# Substitutions in a minibinder against Halorhodospira ribonuclease P protein

The target is the ribonuclease P protein component from Halorhodospira.

Target sequence: MSADERFPRGARLLRRREFEGVLRAPEWRTANRYFRVSARQNQCGRPRLGLAVPKRVLRLAIQRHRVKRIIRESFRVRQGGLPDHDFVVGVRGAVAEADNATLFSALEELWAHARGRPCDGS

Starting binder sequence: QLEFFEDYDEDFKAFLAFFEDYAEQTGQTIDELFDDNGELTPEVRKEAAKAGLSVEDLEWYYWIYWVLQALEDDLDDDDDDDDDDLFQ

Predicted complex (target, then binder):
């Protein structure tokens, strides 16, 4: 009965090794007031998303669930236009005070940056 | 844990050396050099610049540290396959 089958596990970074693969040698990185992203081309034929929402930044579970939902929804909507990269997205403390529209706009900036990146051989 | 970072490039190793030396000299932990948004405190920022290190890169390397810590937190939280309508 899940309403969100459009974000399958194959589109998620779940293992430490997958996160480290991006973080050790990102091909590009960018940040704004609310989010940081590091990204690297993958061989999976689709964009994939890894979330970094530490308890130190957002202490309440409801806060972490809210932000994770916003990031996943934004990624899900935009994934058709994104390169085949692994994206590790992290939150900054300012997210706790921002409304949803502000957070979605901030994520759009990250996706726009990603769309300007060449893939292999470009 | 220093082993996280041993496989990283020479710039990252310079970051670790700076932070380890500075934290030891002042009696601080690495976390105490940053605020909750991951920004260096003003005093540490000045010392990093004197060492020829990019403050922006140092903040990115610290962010990597927190991503790795957040993985352990996320694995313990129930965020995979949850229905997103649970709380509201």
């Amino acid at each position: 009965m899940s309403a969100d089958e459009r974000f399958p596990r194959g589109a998620r970074l779940l293992r430490r090794r997958e996160f480290e693969g991006v973080l050790r040698a990102p091909e590009w990185r960018t940040a704004n007031r609310y989010f940081r992203v590091s990204a690297r081309q993958n061989q999976c034929g689709r964009p994939r998303l890894g979330l970094a929402v530490p308890k130190r930044v957002l202490r309440l579970a409801i806060q972490r669930h809210r932000v994770k939902r916003i990031i996943r929804e934004s990624f899900r909507v935009r994934q058709g236009g994104l390169p085949d990269h692994d994206f590790v997205v992290g939150v900054r403390g300012a997210v706790a005070e921002a409304d949803n529209a502000t957070l979605f706009s901030a994520l759009e900036e990250l996706w726009a940056h990603a769309r300007g990146r060449p893939c292999d051989g470009s | 844990q220093l082993e996280f970072f041993e496989d990283y490039d020479e710039d990252f190793k310079a970051f670790l050396a700076f932070f380890e030396d500075y934290a030891e000299q002042t009696g601080q932990t690495i976390d105490e050099l940053f605020d909750d948004n991951g920004e260096l405190t003003p005093e540490v920022r000045k010392e990093a610049a004197k060492a020829g290190l990019s403050v922006e890169d140092l903040e990115w390397y610290y962010w990597i540290y927190w991503v790795l810590q957040a993985l352990e937190d996320d694995l313990d939280d129930d965020d995979d396959d949850d229905d997103d309508d649970l709380f509201q």

All structures here are computer models, and effects on binding are predicted from them rather than measured.

1. Changing binder Asp79 to Glu, Asp81 to Leu and Asp85 to Asn leaves predicted binding about the same. Asp79 and Asp85 had formed salt bridges with target Arg72 and Arg69, whereas none of the new side chains holds a contact, and the binder shifts. These bridges from the acidic tail therefore seem dispensable. The starting design remains the running best.

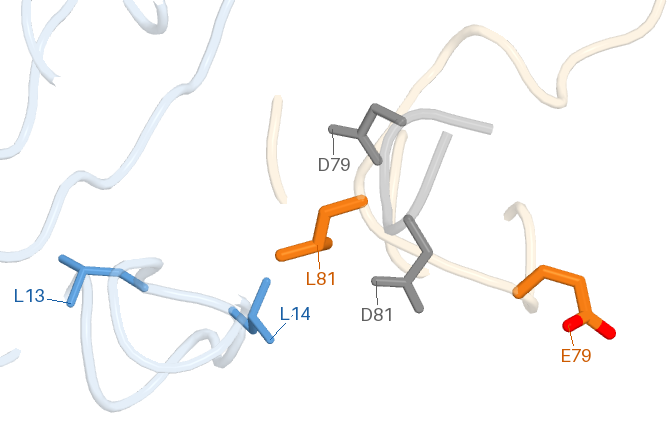
Asp79 to Glu and Asp81 to Leu near target Leu13 and Leu14, with the old binder overlaid on the new pose (old side chains gray, new orange, target blue). In every panel, a dashed line is a polar contact in that particular model; the description keeps to bonds found in a majority of the models.

2. Asp84 to Gly is neutral by the score and is not kept. The binder moves, but neither residue has a lasting contact with the target.

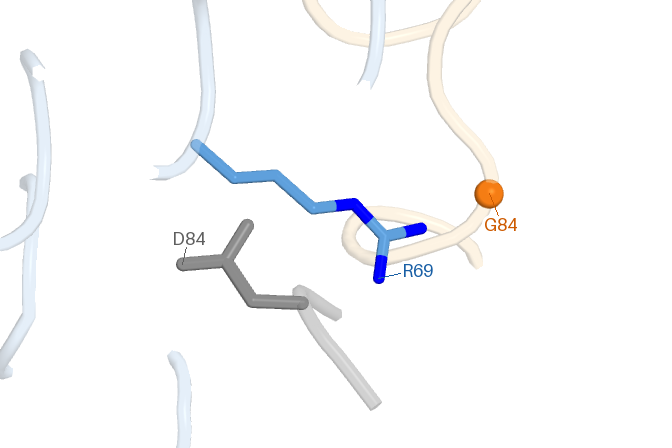
Asp84 to Gly, overlaid near target Arg69.

3. Glu39 to Asp with Trp63 to Phe gives a predicted gain and becomes the running best. Asp39 keeps the salt bridge to target Arg92 and adds one to Arg36. The smaller Phe63 ring still rests against target Arg36 and Gly90 but gives up Leu23, Val37, Ser38 and Val88. Either the added charge pairing or an easier fit of the ring could be responsible.

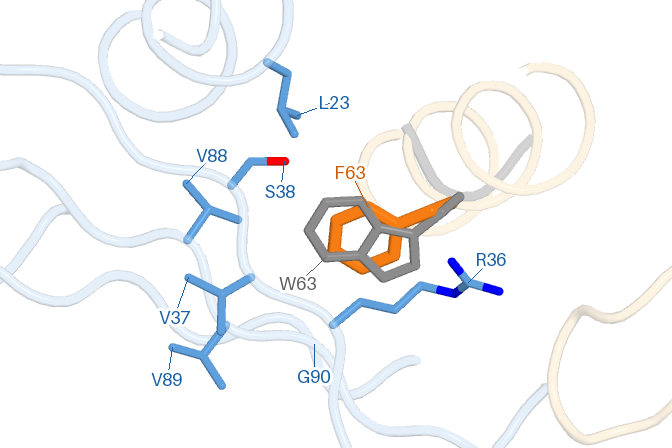
Trp63 to Phe among target Leu23, Arg36, Val88 and Gly90.

4. The mutant with Asp39 to Asn, Asp73 to Glu and Asp81 to Pro is superior by the score, and all three substitutions carry forward. Asn39 trades the salt bridges for a hydrogen bond to target Arg92, so a charge here appears optional. The longer Glu73 stays against target Lys55 and now hydrogen-bonds to its backbone. Position 81 has no stable contact before or after. The individual contributions cannot be separated.

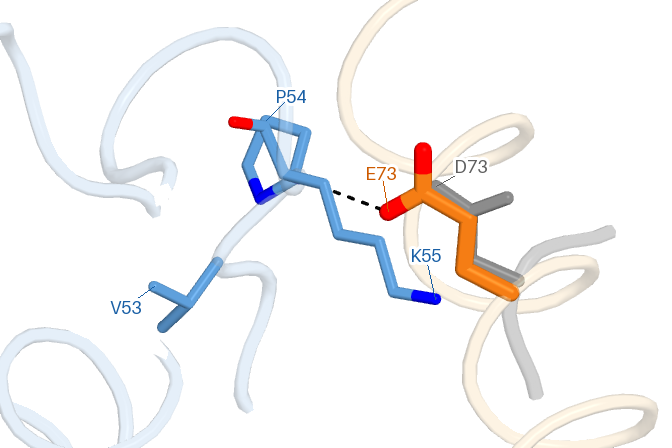
Asp73 to Glu beside target Val53, Pro54 and Lys55.

5. Tyr8 to Asn with Ile64 to Met is expected to hurt, and the running best stands. Tyr8 had lain against target Arg24 and hydrogen-bonded to the backbone of Leu23 and Arg24. Asn8 does neither, and binder Phe4 also lets go of that arginine. Met64 reaches both target residues, which apparently does not compensate, though it could carry a cost of its own.

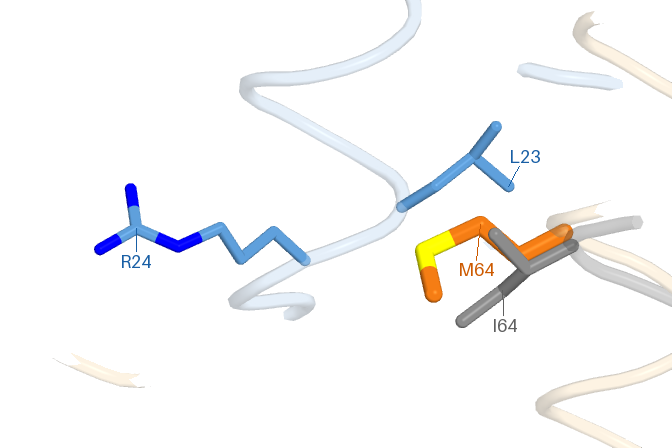
Ile64 to Met beside target Leu23 and Arg24.

6. Val67 to Met and Gln88 to Trp make a poorer predicted binder and are dropped. Val67 had fitted against target Leu23, Ala52 and Val88; Met67 retains only Ala52 and adds Gly90. Binder position 88 stays unengaged, so the likelier cause is that a long, flexible side chain suits this hydrophobic patch less well than compact valine.

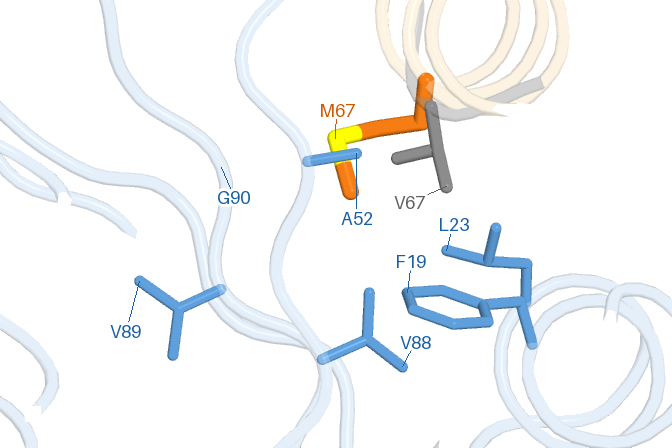
Val67 to Met among target Leu23, Ala52, Val88 and Gly90.

7. Glu73 to Lys brings a large predicted loss and is rejected. The packing and backbone hydrogen bond with target Lys55 vanish, the binder shifts, and its Phe4 leaves target Glu20 and Arg24. A lysine side chain cannot accept a hydrogen bond as glutamate does, and its positive charge is probably repelled by this basic loop.

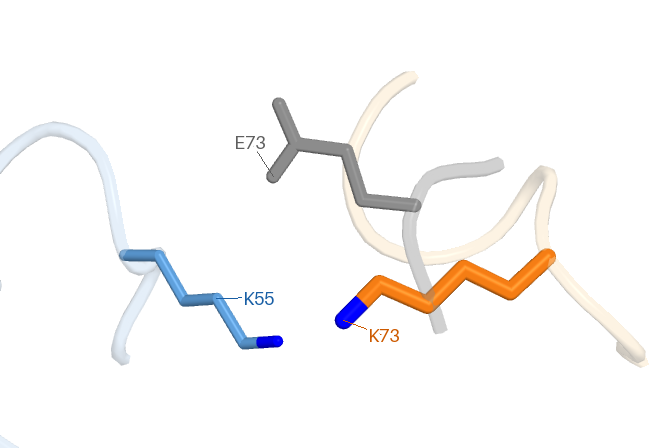
Glu73 to Lys, overlaid beside target Lys55.

8. With Asp85 to Ile and Phe87 to Arg, the design is about as likely to bind, by the model, and neither is retained. Neither original residue holds a contact in the running best. Ile85 only grazes target Leu14, and Arg87 finds no partner.

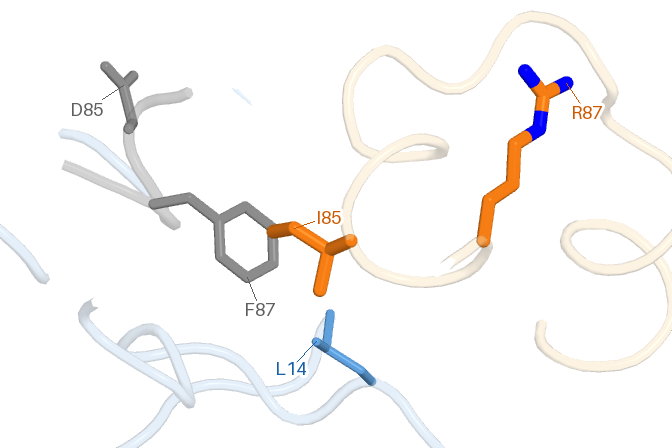
Asp85 to Ile and Phe87 to Arg, overlaid near target Leu14.

9. Trp60 to Gln with Phe87 to Thr is far inferior by the score and is discarded. Trp60 had spread across target Arg29, Thr30, Arg36 and Val37. Gln60 instead hydrogen-bonds to target Arg29 and the Leu23 backbone, while the binder shifts and its Asn37 loses hydrogen bonds to target Gly93 and Ala94. Position 87 remains unengaged, which suggests that new polar bonds cannot replace the broad indole surface.

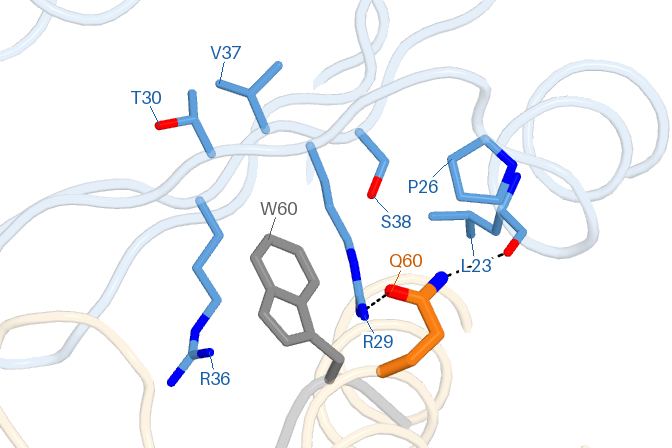
Trp60 to Gln among target Leu23, Arg29, Thr30, Arg36 and Val37.

10. Phe63 to Ser, Tyr65 to Phe and Gln88 to Ser together are expected to hurt greatly and are not kept. The model cannot place this mutant reliably, so its contacts are unknown. Of the original residues, only Phe63 had steadily touched the target, at Arg36 and Gly90, making the loss of its ring the main suspect.

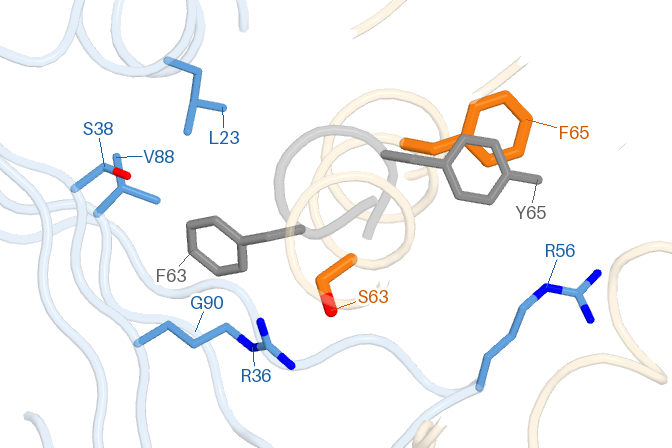
Phe63 to Ser and Tyr65 to Phe, with target Leu23, Arg36, Arg56 and Gly90.

11. Combining Asp31 to Tyr, Phe63 to Leu and Asp83 to Asn yields a much poorer predicted binder, which is set aside. Its bound position is uncertain. Tyr31 cannot form the salt bridge that Asp31 made with target Arg56, and Leu63 lacks the flat face that lay on target Arg36 and Gly90. Either could matter, while Asp83 had only brushed target Arg12.

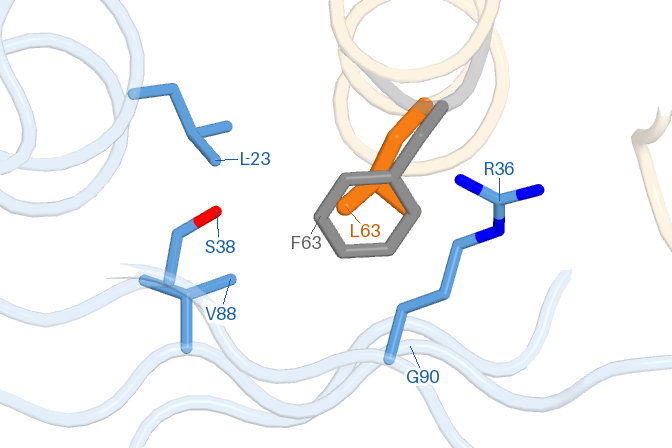
Phe63 to Leu among target Leu23, Arg36, Ser38 and Gly90.

12. Glu59 to Arg makes binding far less likely, by the model, so the running best is unchanged. No dependable arrangement of the complex emerges. Although Glu59 had made only glancing contact with target Arg36, reversing its charge plausibly sets up repulsion between the two arginines.

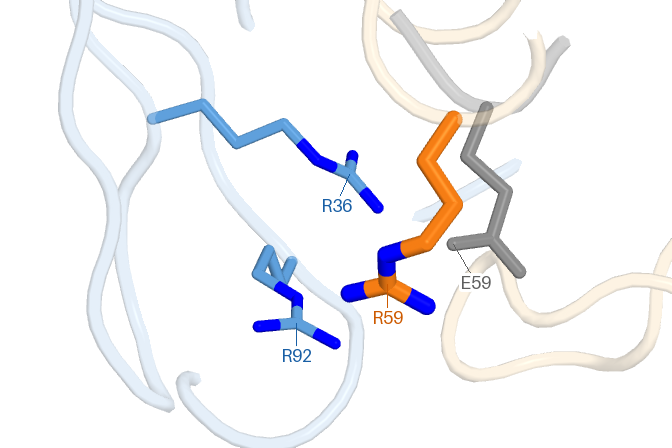
Glu59 to Arg near target Arg36 and Arg92.

13. Phe87 to His makes no appreciable difference to predicted binding and is not adopted. Neither ring settles against the target.

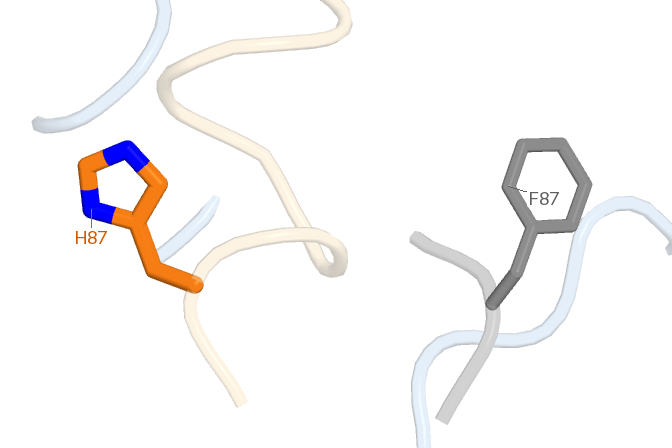
Phe87 to His, overlaid, with no target residue near enough to draw.

14. Ala70 to Leu with Phe87 to Tyr is a predicted loss and goes no further. Leu70 touches target Ala52 and Pro54 just as alanine did, and position 87 remains free. However, binder Glu73 loses its hydrogen bond to target Lys55, and binder Trp66 and Val67 lose contact with target Val57 and Val88, respectively. The extra bulk may prop the helix away from the surface.

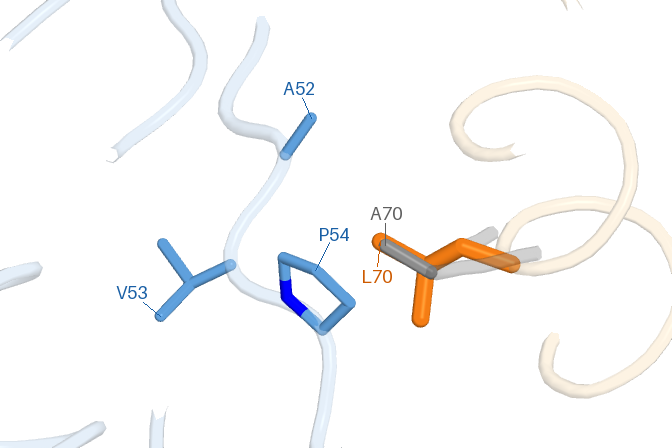
Ala70 to Leu beside target Ala52, Val53 and Pro54.

15. Ala70 to Trp with Glu73 to Trp is greatly inferior by the score and is rejected. The model finds no trustworthy placement. A large ring probably cannot fit where alanine met target Ala52 and Pro54, and Trp73 lacks the carboxylate that bonded to the target's Lys55 backbone. Either substitution might suffice.

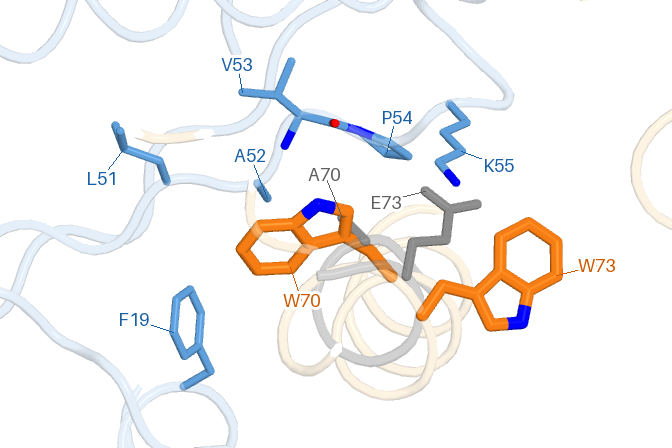
Ala70 to Trp and Glu73 to Trp, with target Phe19, Ala52, Pro54 and Lys55.

16. Leu71 to Ile, Leu86 to Phe and Phe87 to Tyr are together expected neither to help nor to hurt, and are left out. Ile71 covers target Arg16 and Phe19 as leucine did, consistent with their similar size and hydrophobicity. Binder positions 86 and 87 have no persistent contacts in either design.

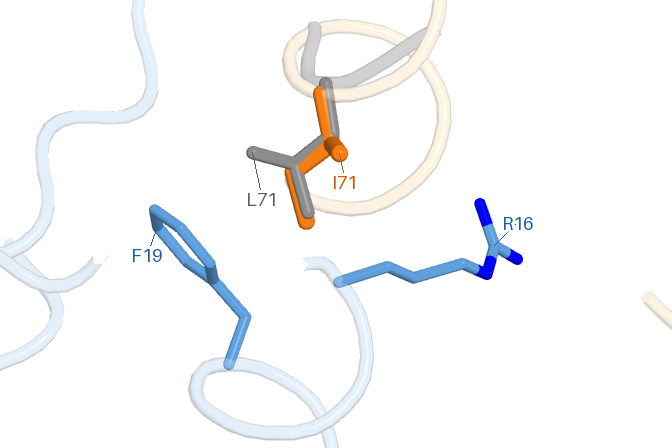
Leu71 to Ile beside target Arg16 and Phe19.

17. Trp66 to Gln produces a better predicted binder, which becomes the running best. Tryptophan had pressed against target Pro54, Arg56 and Val57, whereas glutamine only skims them. The contacts do not explain the gain, although a smaller polar residue may be easier to accommodate beside this charged loop.

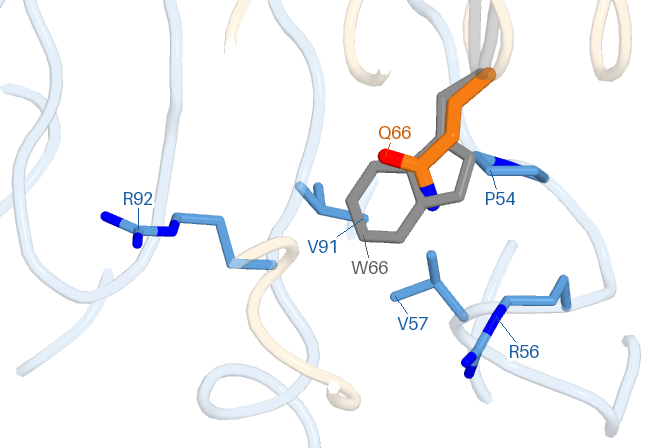
Trp66 to Gln beside target Pro54, Arg56 and Val57.

18. Asp7 to Asn, Tyr65 to Leu and Leu68 to His are together expected to help, and all are kept. Asp7 had scarcely reached target Arg24; Asn7 lies against it and hydrogen-bonds to it through the binder backbone. His68 preserves leucine's contact with target Arg16, adds a hydrogen bond to it and reaches Glu20. Position 65 stays unengaged. As the binder shifts, its Tyr8 meets target Glu20 and its Phe4 withdraws. The new hydrogen bonds may contribute, but no substitution is tested alone.

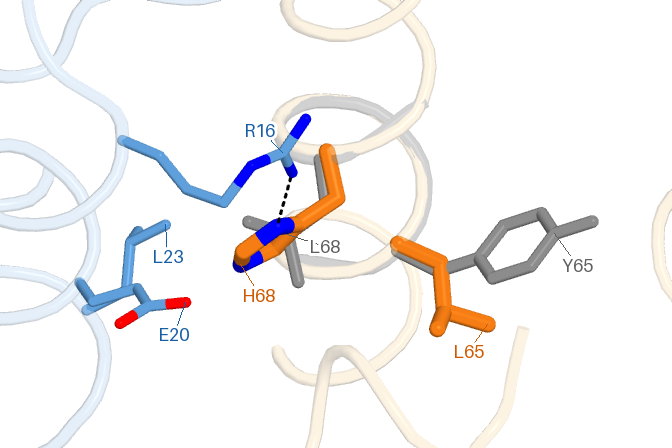
Leu68 to His and Tyr65 to Leu, with target Arg16, Glu20 and Leu23.

The overall best is mutant 18, which also inherits the changes from mutants 3, 4 and 17. It is a far better predicted binder than the starting design, and its interface is modelled with confidence. Its net substitutions are Asp7 to Asn, Glu39 to Asn, Trp63 to Phe, Tyr65 to Leu, Trp66 to Gln, Leu68 to His, Asp73 to Glu and Asp81 to Pro.

Final binder sequence: QLEFFENYDEDFKAFLAFFEDYAEQTGQTIDELFDDNGNLTPEVRKEAAKAGLSVEDLEWYYFILQVHQALEEDLDDDDDPDDDDLFQ

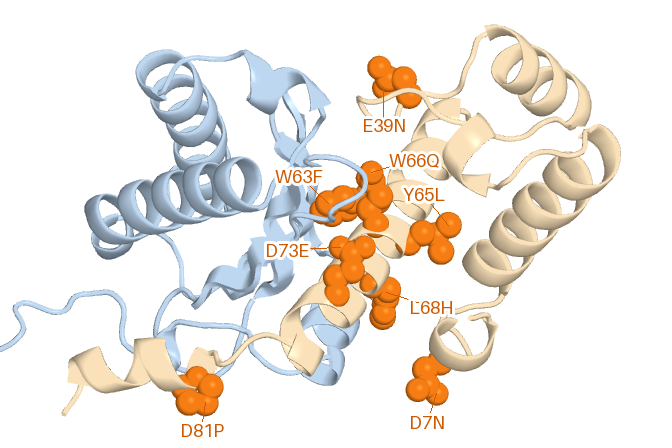
The final complex, with the target pale blue, the binder pale orange and side chains that differ from the start as orange spheres.

The predictions favor a binder whose third helix presents a closely fitted hydrophobic face. That means a broad aromatic at position 60 over target Arg29, Thr30, Arg36 and Val37, and probably an aromatic at 63 against target Arg36 and Gly90. Further along, they favor compact valine at 67, small alanine at 70 against target Ala52 and Pro54, and leucine or isoleucine at 71 on target Phe19.

Around this face, acidic or neutral polar side chains are favored. Binder Glu73 meets target Lys55, Glu59 keeps a negative charge near target Arg36, and glutamine is preferred to tryptophan at 66. Binder Asn7, Tyr8, Asn39 and His68 engage target arginines, though their support comes only from combined substitutions.

The models argue against positive charge at binder positions 59 and 73 and, less directly, against bulk at 67 or 70 and the loss of rings at 8, 60 or 63. Substitutions confined to the tail, from position 79 onward, leave predicted binding essentially unchanged.